Scientist: The target is an ANTAR domain-containing protein from Actinomycetes: MADTATIGILQERAVRHGETLSEQLQTALNSRVTIEQAKGVLAVTGGLSMNDAFTALRAYARSHNLMLGNVARALAERKLDPALLLPRRDHTS

The starting binder is: SNEIEKALLKKFLEAAEKEFEYAEKNDEDYYNVEEIFKLLQQFPSVKKEAKKYFKQFMKAESKKEEAKVIKGAKKWVKEALKKLQ

Predicted complex (target, then binder):
């Protein structure tokens, strides 16, 4: 028979896991406008089409195992340098 | 409990269905599709199917291929919701 403390720990972990998942879902669902803003930042900064801006945004999020909406928010809030997401320039200097 | 997890899964599947329908109706980038597949993998009862669609989406090489994956995933989500009723 599992003791009461062990049952309480497992139940609390399950609740916190569900809360984390719910927050992640809500972030994903609420990010559409922010993602469009980030695409605009990349398009202007890098001279990219909107499609290429999205590709760069998604590639950065994928390579860093980050949610797309969080990367977009960091760009829109100027907390992430858009140059880090743009195609590499030749090392000619 | 299992009842809390079933209610949460239902909420996630409903959100997934809405997002996939939005993606099909709008000629826009598919913003949250892979994140939704990742999140659904946290539910054992749908993990196998969610992982399958995630892999198909990540391997797609065009928006047309991505749209086909999204169409199939939407049908799957609708069936999964029926099983929860």
């Amino acid at each position: 028979m599992a003791d009461t403390a062990t049952i309480g720990i497992l139940q609390e972990r399950a609740v916190r896991h569900g809360e984390t998942l719910s927050e992640q879902l809500q972030t994903a669902l609420n990010s559409r406008v922010t993602i469009e803003q980030a695409k605009g930042v990349l398009a202007v900064t890098g001279g990219l089409s909107m499609n290429d801006a999205f590709t760069a945004l998604r590639a950065y999020a994928r390579s860093h195992n980050l949610m797309l909406g969080n990367v977009a928010r960091a760009l829109a809030e100027r907390k992430l340098d858009p140059a880090l997401l743009l195609p590499r320039r030749d090392h000619t200097s | 409990s299992n009842e809390i997890e079933k209610a949460l899964l239902k909420k996630f599947l409903e959100a997934a269905e809405k997002e996939f329908e939005y993606a099909e109706k709008n000629d826009e980038d598919y913003y949250n599709v892979e994140e939704i597949f990742k999140l659904l993998q946290q539910f054992p009862s749908v993990k196998k199917e969610a992982k399958k669609y995630f892999k198909q989406f990540m391997k797609a090489e065009s928006k047309k291929e991505e749209a086909k994956v999204i169409k199939g995933a939407k049908k799957w989500v609708k069936e999964a919701l029926k099983k929860l009723q």

Colleague: Every structure and effect described here is computed, not measured.

Scientist: The first candidate puts phenylalanine in place of the binder's Ile4 and isoleucine in place of Lys63. Ile4 has no lasting contact, and Lys63 grazes the target's Asn51. What happens?

Colleague: Computed binding holds level. Phe4 rests on the target's Val15 and Gly18, and Ile63 finds no steady partner. That added contact seems to be worth little, and the starting design remains the incumbent.

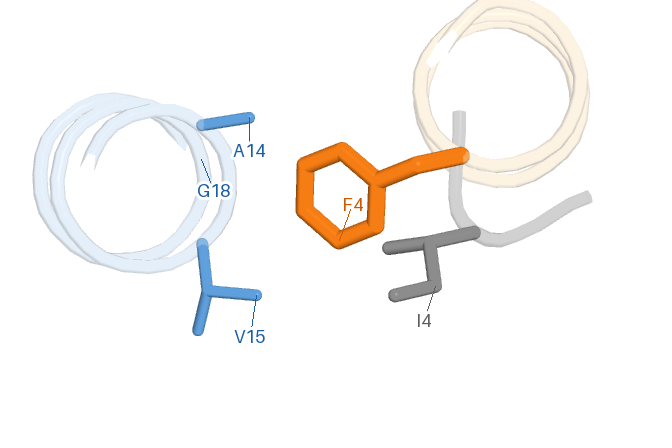
Phenylalanine in place of Ile4 near target Val15 and Gly18, with the old side chain gray, the new one orange and the target blue. Here and below, any dashes link polar atoms that lie close in one sampled model; the text counts only contacts that most of the models share.

Scientist: What about tyrosine in place of Asp29 and tryptophan in place of Asn32? Asp29 pairs with the target's Lys39 and touches its Phe54; Asn32 hydrogen-bonds to its Ala28 backbone.

Colleague: That is predicted to destabilize the complex, and no reliable pose emerges. Two large rings may fit poorly where short polar groups sat.

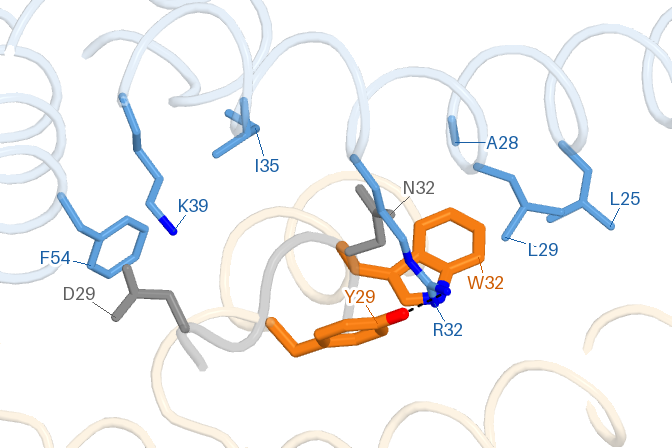
Tyrosine at 29 and tryptophan at 32, near target Ala28, Lys39 and Phe54.

Scientist: And tyrosine in place of Glu19, with methionine in place of Glu35? Glu19 forms a salt bridge with target Arg32, while Glu35 meets target Met67 and the Leu68 backbone.

Colleague: Computed binding goes down sharply, leaving the binder's placement uncertain. Losing the charge pair with Arg32 is a plausible cause, though methionine could contribute.

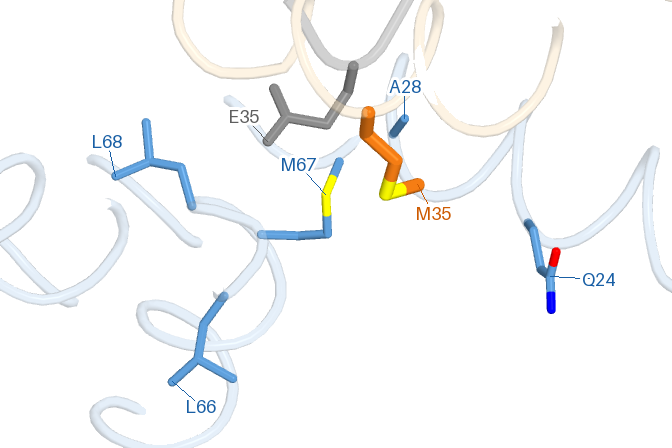
Methionine in place of Glu35, near target Met67 and Leu68.

Scientist: Next is glutamine in place of Tyr22, which leans on target Arg32, and histidine in place of Leu39, which lies against target Gln24 and Leu25.

Colleague: Predicted stability is about the same, so the incumbent stays. Gln22 still touches Arg32, and His39 hydrogen-bonds to Gln24. The binder shifts, and its gained and lost contacts may cancel.

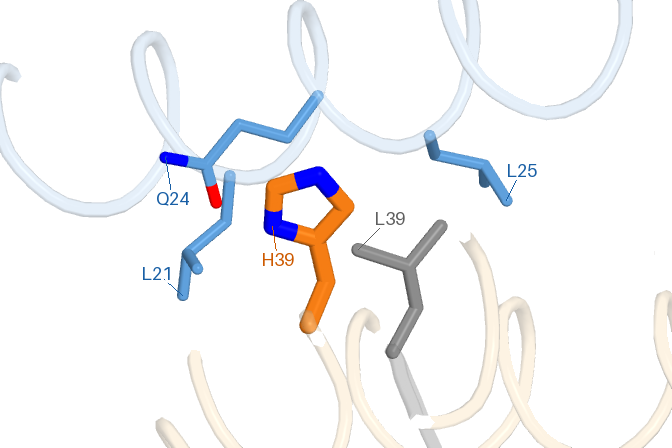
Histidine in place of Leu39, beside target Gln24 and Leu25.

Scientist: How about tryptophan in place of Tyr22 and leucine in place of Asp29, the neighbors of target Arg32 and Lys39 respectively?

Colleague: Computed binding hardly moves, and neither is kept. Trp22 lies against Arg32, while Leu29 loses hold of the target. The Lys39 salt bridge therefore looks dispensable.

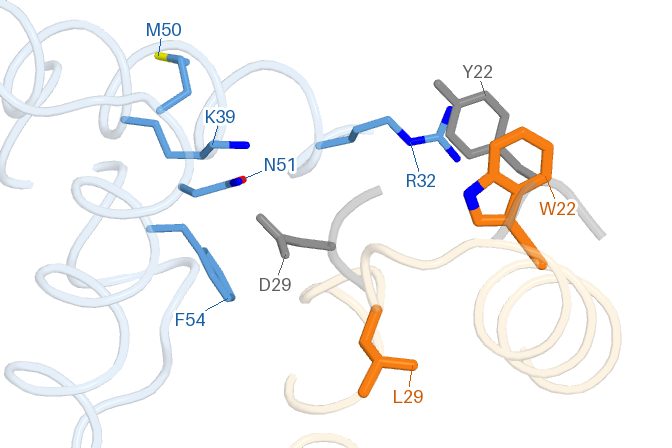
Tryptophan at 22 and leucine at 29, near target Arg32, Lys39 and Phe54.

Scientist: Now take phenylalanine in place of Tyr30, which brushes the target's Phe54, and aspartate in place of Glu34, which pairs with its Arg62.

Colleague: This candidate is predicted to stabilize the complex and becomes the incumbent. Phe30 still makes only glancing contact. Asp34 meets target Met67 and hydrogen-bonds to the Leu68 backbone, and the binder's own Phe54 reaches Met67. The shorter acid may seat helix 2 better against that stretch, but neither replacement is tested alone.

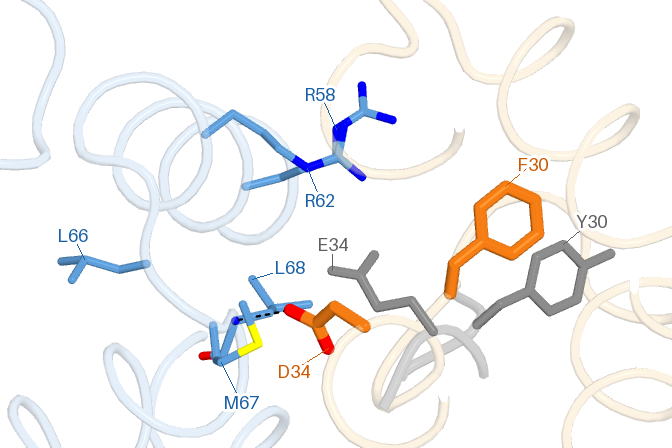
Phenylalanine at 30 and aspartate at 34, near target Arg62, Met67 and Leu68.

Scientist: What of asparagine in place of Phe57 and glutamine in place of Ala60? Both old residues hydrogen-bond to target Arg62 through their backbones, and Phe57 also presses against it.

Colleague: Computed binding is essentially unchanged, so the incumbent stands. Both hydrogen bonds survive, probably because they need no particular side chain.

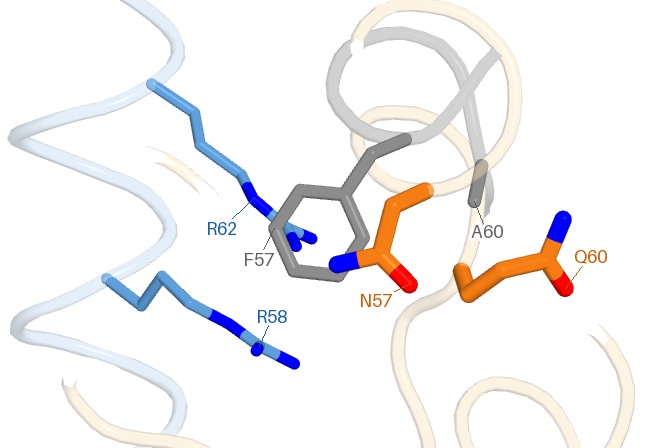
Asparagine at 57 and glutamine at 60, near target Arg58 and Arg62.

Scientist: Suppose we have phenylalanine in place of Asp34 and methionine in place of the binder's Phe54. Both touch target Met67, and Asp34 also bonds to the Leu68 backbone.

Colleague: The pair is predicted to destabilize the complex greatly, with no dependable pose. A phenyl ring can supply neither that hydrogen bond nor a charge to suit the nearby arginines, which may explain it.

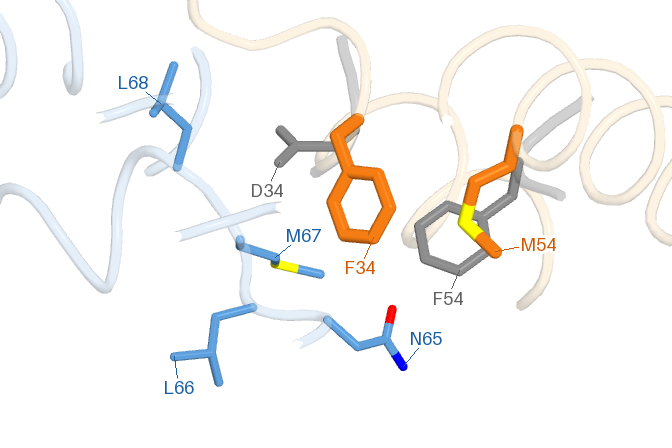
Phenylalanine at 34 and methionine at 54, near target Met67 and Leu68.

Scientist: Then glutamate in place of Phe12, which covers target Leu21 and Leu25, and arginine in place of Glu19, the partner of target Arg32?

Colleague: Down goes computed binding, by a wide margin, and the pose is unresolved. Either could be responsible: one brings charge to a greasy patch, and the other sets positive against positive.

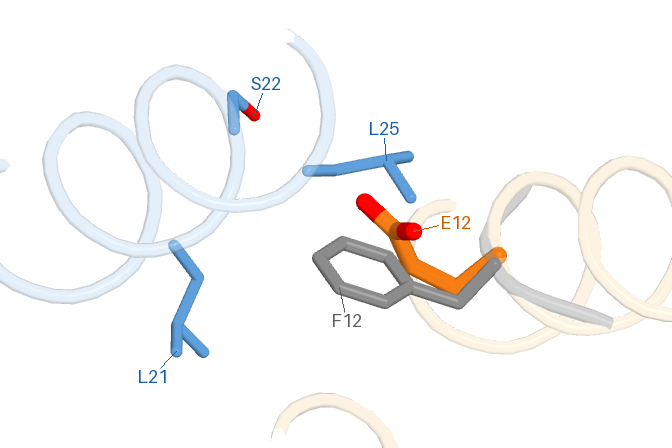
Glutamate in place of Phe12, overlaid on the earlier pose near target Leu21 and Leu25.

Scientist: Consider histidine in place of Glu28 and glutamine in place of Glu35. Glu28 has no regular partner; Glu35 now contacts the target's Ala28, Ser31, Met67 and Arg73.

Colleague: Computed binding goes up, giving a new incumbent. His28 stays free, and Gln35 keeps only Ala28. Elsewhere, the binder's Asn32 gains a hydrogen bond to target Ser31, and its Ala60 backbone gains one to Arg58. Those may help, but the contacts at the replaced sites don't explain the gain.

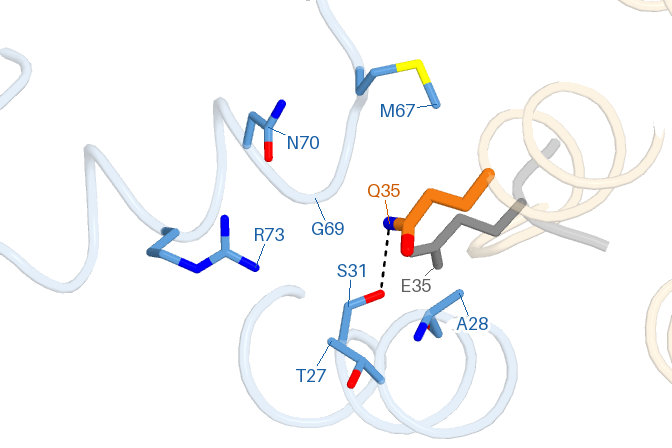
Glutamine in place of Glu35, near target Ala28, Ser31, Met67 and Arg73.

Scientist: What about serine in place of Tyr31 and isoleucine in place of Phe43? Tyr31 spans the target's Arg32, Ile35, Glu36, Lys39 and Phe54, and Phe43 touches its Leu21.

Colleague: Together they are predicted to stabilize the complex, and both are carried forward. The binder's new Ser31 hydrogen-bonds to target Arg32 and touches target Phe54, while Ile43 makes no steady contact. Asp29 now pairs with Arg32, and Asp34 moves from target Met67 to Arg58. Perhaps the smaller residue lets the loop close around Arg32, though the credit can't be divided.

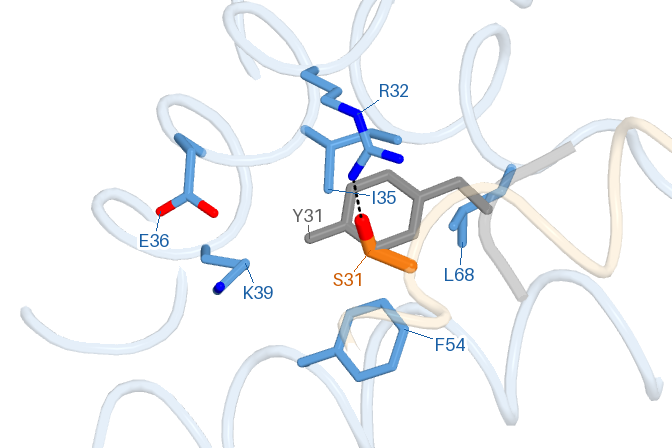
Serine in place of Tyr31, near target Arg32, Ile35 and Phe54.

Scientist: And threonine in place of Leu8, which sits on target Leu21, with lysine in place of Glu19, still paired with target Arg32?

Colleague: Computed binding goes down steeply, and no trustworthy pose remains. Every candidate lacking Glu19 has lost its pose, which suggests that the salt bridge matters, although each carries a second replacement.

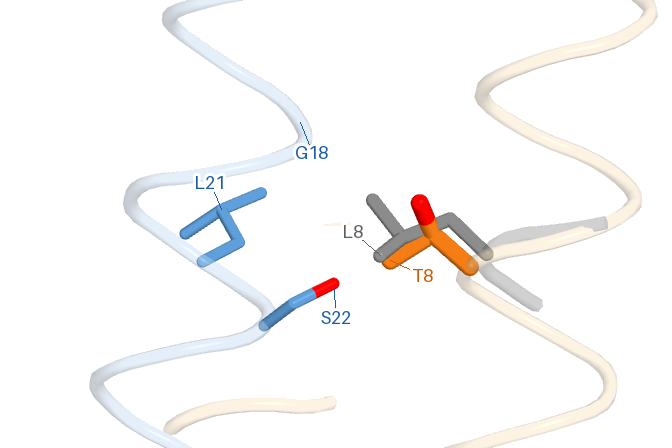
Threonine in place of Leu8, overlaid on the earlier pose near target Leu21.

Scientist: Next comes phenylalanine in place of Tyr22, against target Arg32, and alanine in place of Phe30, which has no persistent target contact.

Colleague: That is predicted to destabilize the complex severely. Phe22 keeps its contact, but the binder's Asp29 and Asp34 lose their salt bridges to Arg32 and Arg62. Since position 22 tolerated other changes earlier, I suspect Ala30: the ring it replaces may brace the binder's loop.

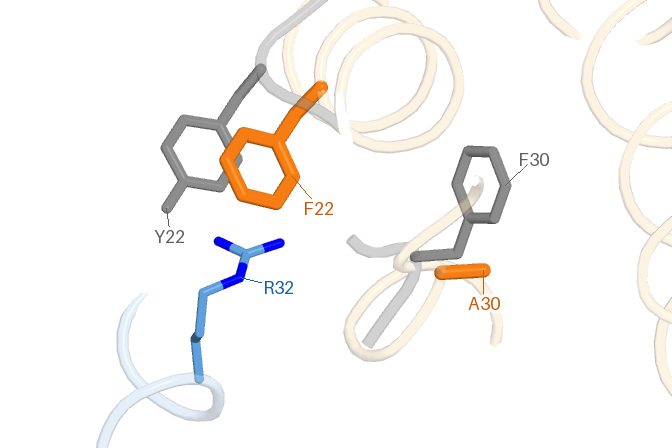
Phenylalanine at 22 and alanine at 30, with target Arg32.

Scientist: How does histidine in place of Gln42 fare, with aspartate in place of Glu66? Gln42 touches target Leu21 and hydrogen-bonds to Gln24; Glu66 pairs with target Arg58.

Colleague: Computed binding goes down a long way. Asp66 keeps the salt bridge, but His42 loses the hydrogen bond. The binder shifts, and its Asp29 and Ser31 release Arg32. Altered reach at either site may pull it out of register.

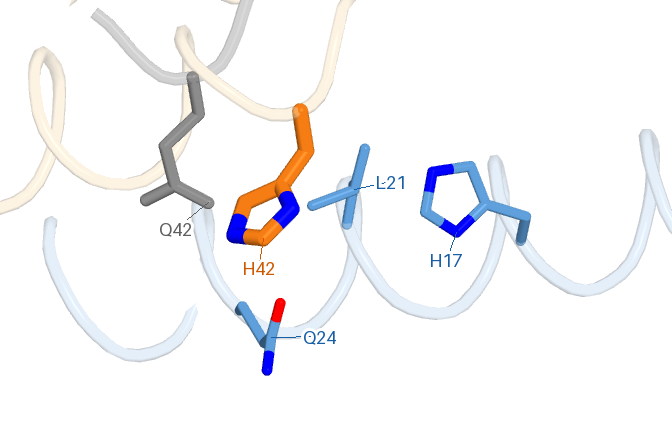
Histidine in place of Gln42, near target Leu21 and Gln24.

Scientist: What about phenylalanine in place of Ile4, which skims target Val15, and isoleucine in place of Phe12, on target Leu21 and Leu25?

Colleague: The complex is predicted to be strongly destabilized. Phe4 finds no stable contact, Ile12 reaches only Leu25, and the binder's Asp34 leaves both its arginines. Phe4 seemed harmless earlier, so the likelier cause is isoleucine being too small to span both leucines.

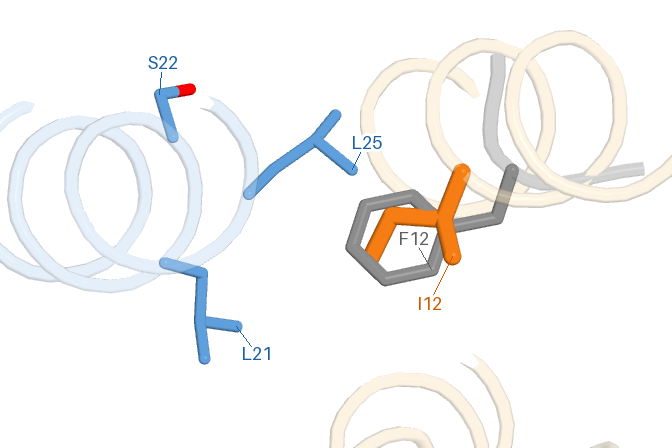
Isoleucine in place of Phe12, near target Leu21 and Leu25.

Scientist: Take glycine in place of Asn32 and tyrosine in place of Phe57. Asn32 hydrogen-bonds to the target's Ser31 and Ala28 backbone, while Phe57 just brushes its Arg58 and Arg62.

Colleague: Computed binding goes down heavily, without a credible pose. Glycine cannot make those side-chain bonds and may loosen helix 2, though tyrosine isn't ruled out.

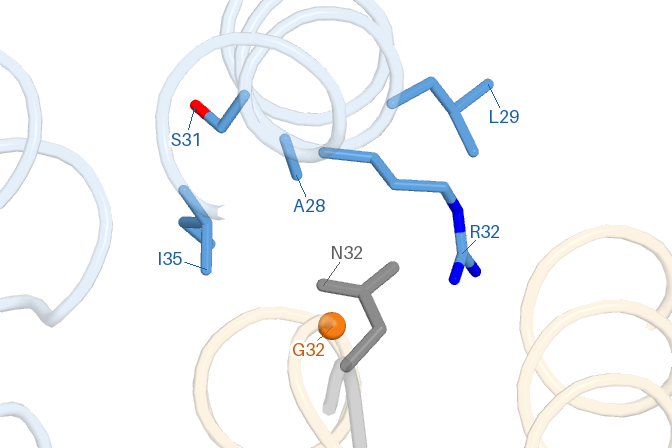
Glycine in place of Asn32, near target Ala28 and Ser31.

Scientist: And valine in place of Ile4, at the edge of target Val15, with serine in place of Asp29, now paired with target Arg32?

Colleague: They are predicted to destabilize the complex substantially. Val4 touches target Ala14, and Ser29 turns to the target's Lys39 and Phe54. The binder's Ser31 also lets go of Arg32. Asp29 was expendable when it faced Lys39, but here it seems to anchor the loop.

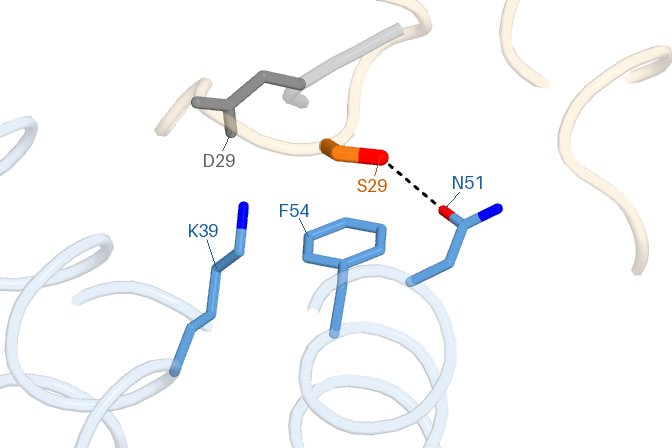
Serine in place of Asp29, near target Lys39 and Phe54, with the old binder overlaid on the new pose.

Scientist: Which design comes out best overall?

Colleague: The incumbent carrying His28, Phe30, Ser31, Asp34, Gln35 and Ile43. Its computed binding is far above that of the starting design, and its interface is confidently predicted: SNEIEKALLKKFLEAAEKEFEYAEKNDHDFSNVDQIFKLLQQIPSVKKEAKKYFKQFMKAESKKEEAKVIKGAKKWVKEALKKLQ

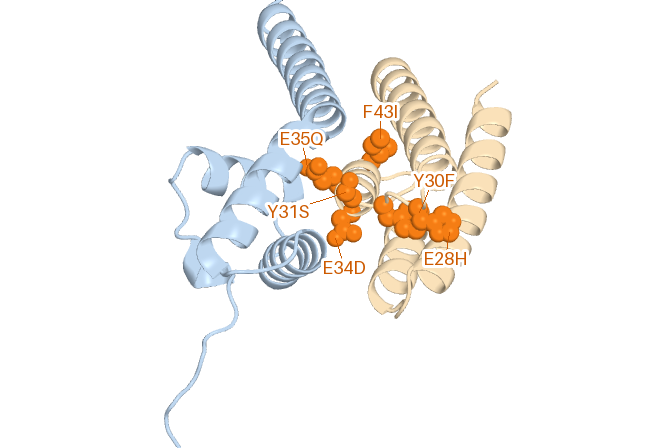
The final complex, with the target pale blue, the binder pale orange and side chains that differ from the start as orange spheres.

Scientist: So what does this target want from a binder?

Colleague: The predictions favor nonpolar cover for its Leu21, Leu25 and Leu29, supplied by the binder's Leu8, Phe12 and Ala15, ideally with a ring at 12. They also favor acids facing its arginines: Glu19 and Asp29 at Arg32, helped by a small hydroxyl side chain at 31, then Asp34 at Arg62 and Glu66 at Arg58.

Along helix 2, the amides Asn32, Gln35 and Gln42 suit the hydrogen-bonding groups around the target's Ser31, Ala28 and Gln24. A ring at binder position 30 seems worth keeping despite its lack of steady contact.

Avoid giving up the acid at 19, putting charge or a smaller residue at 12, bulk at 34, and either glycine or a large ring at 32. Because the replacements all come in pairs, each of these preferences is an inference.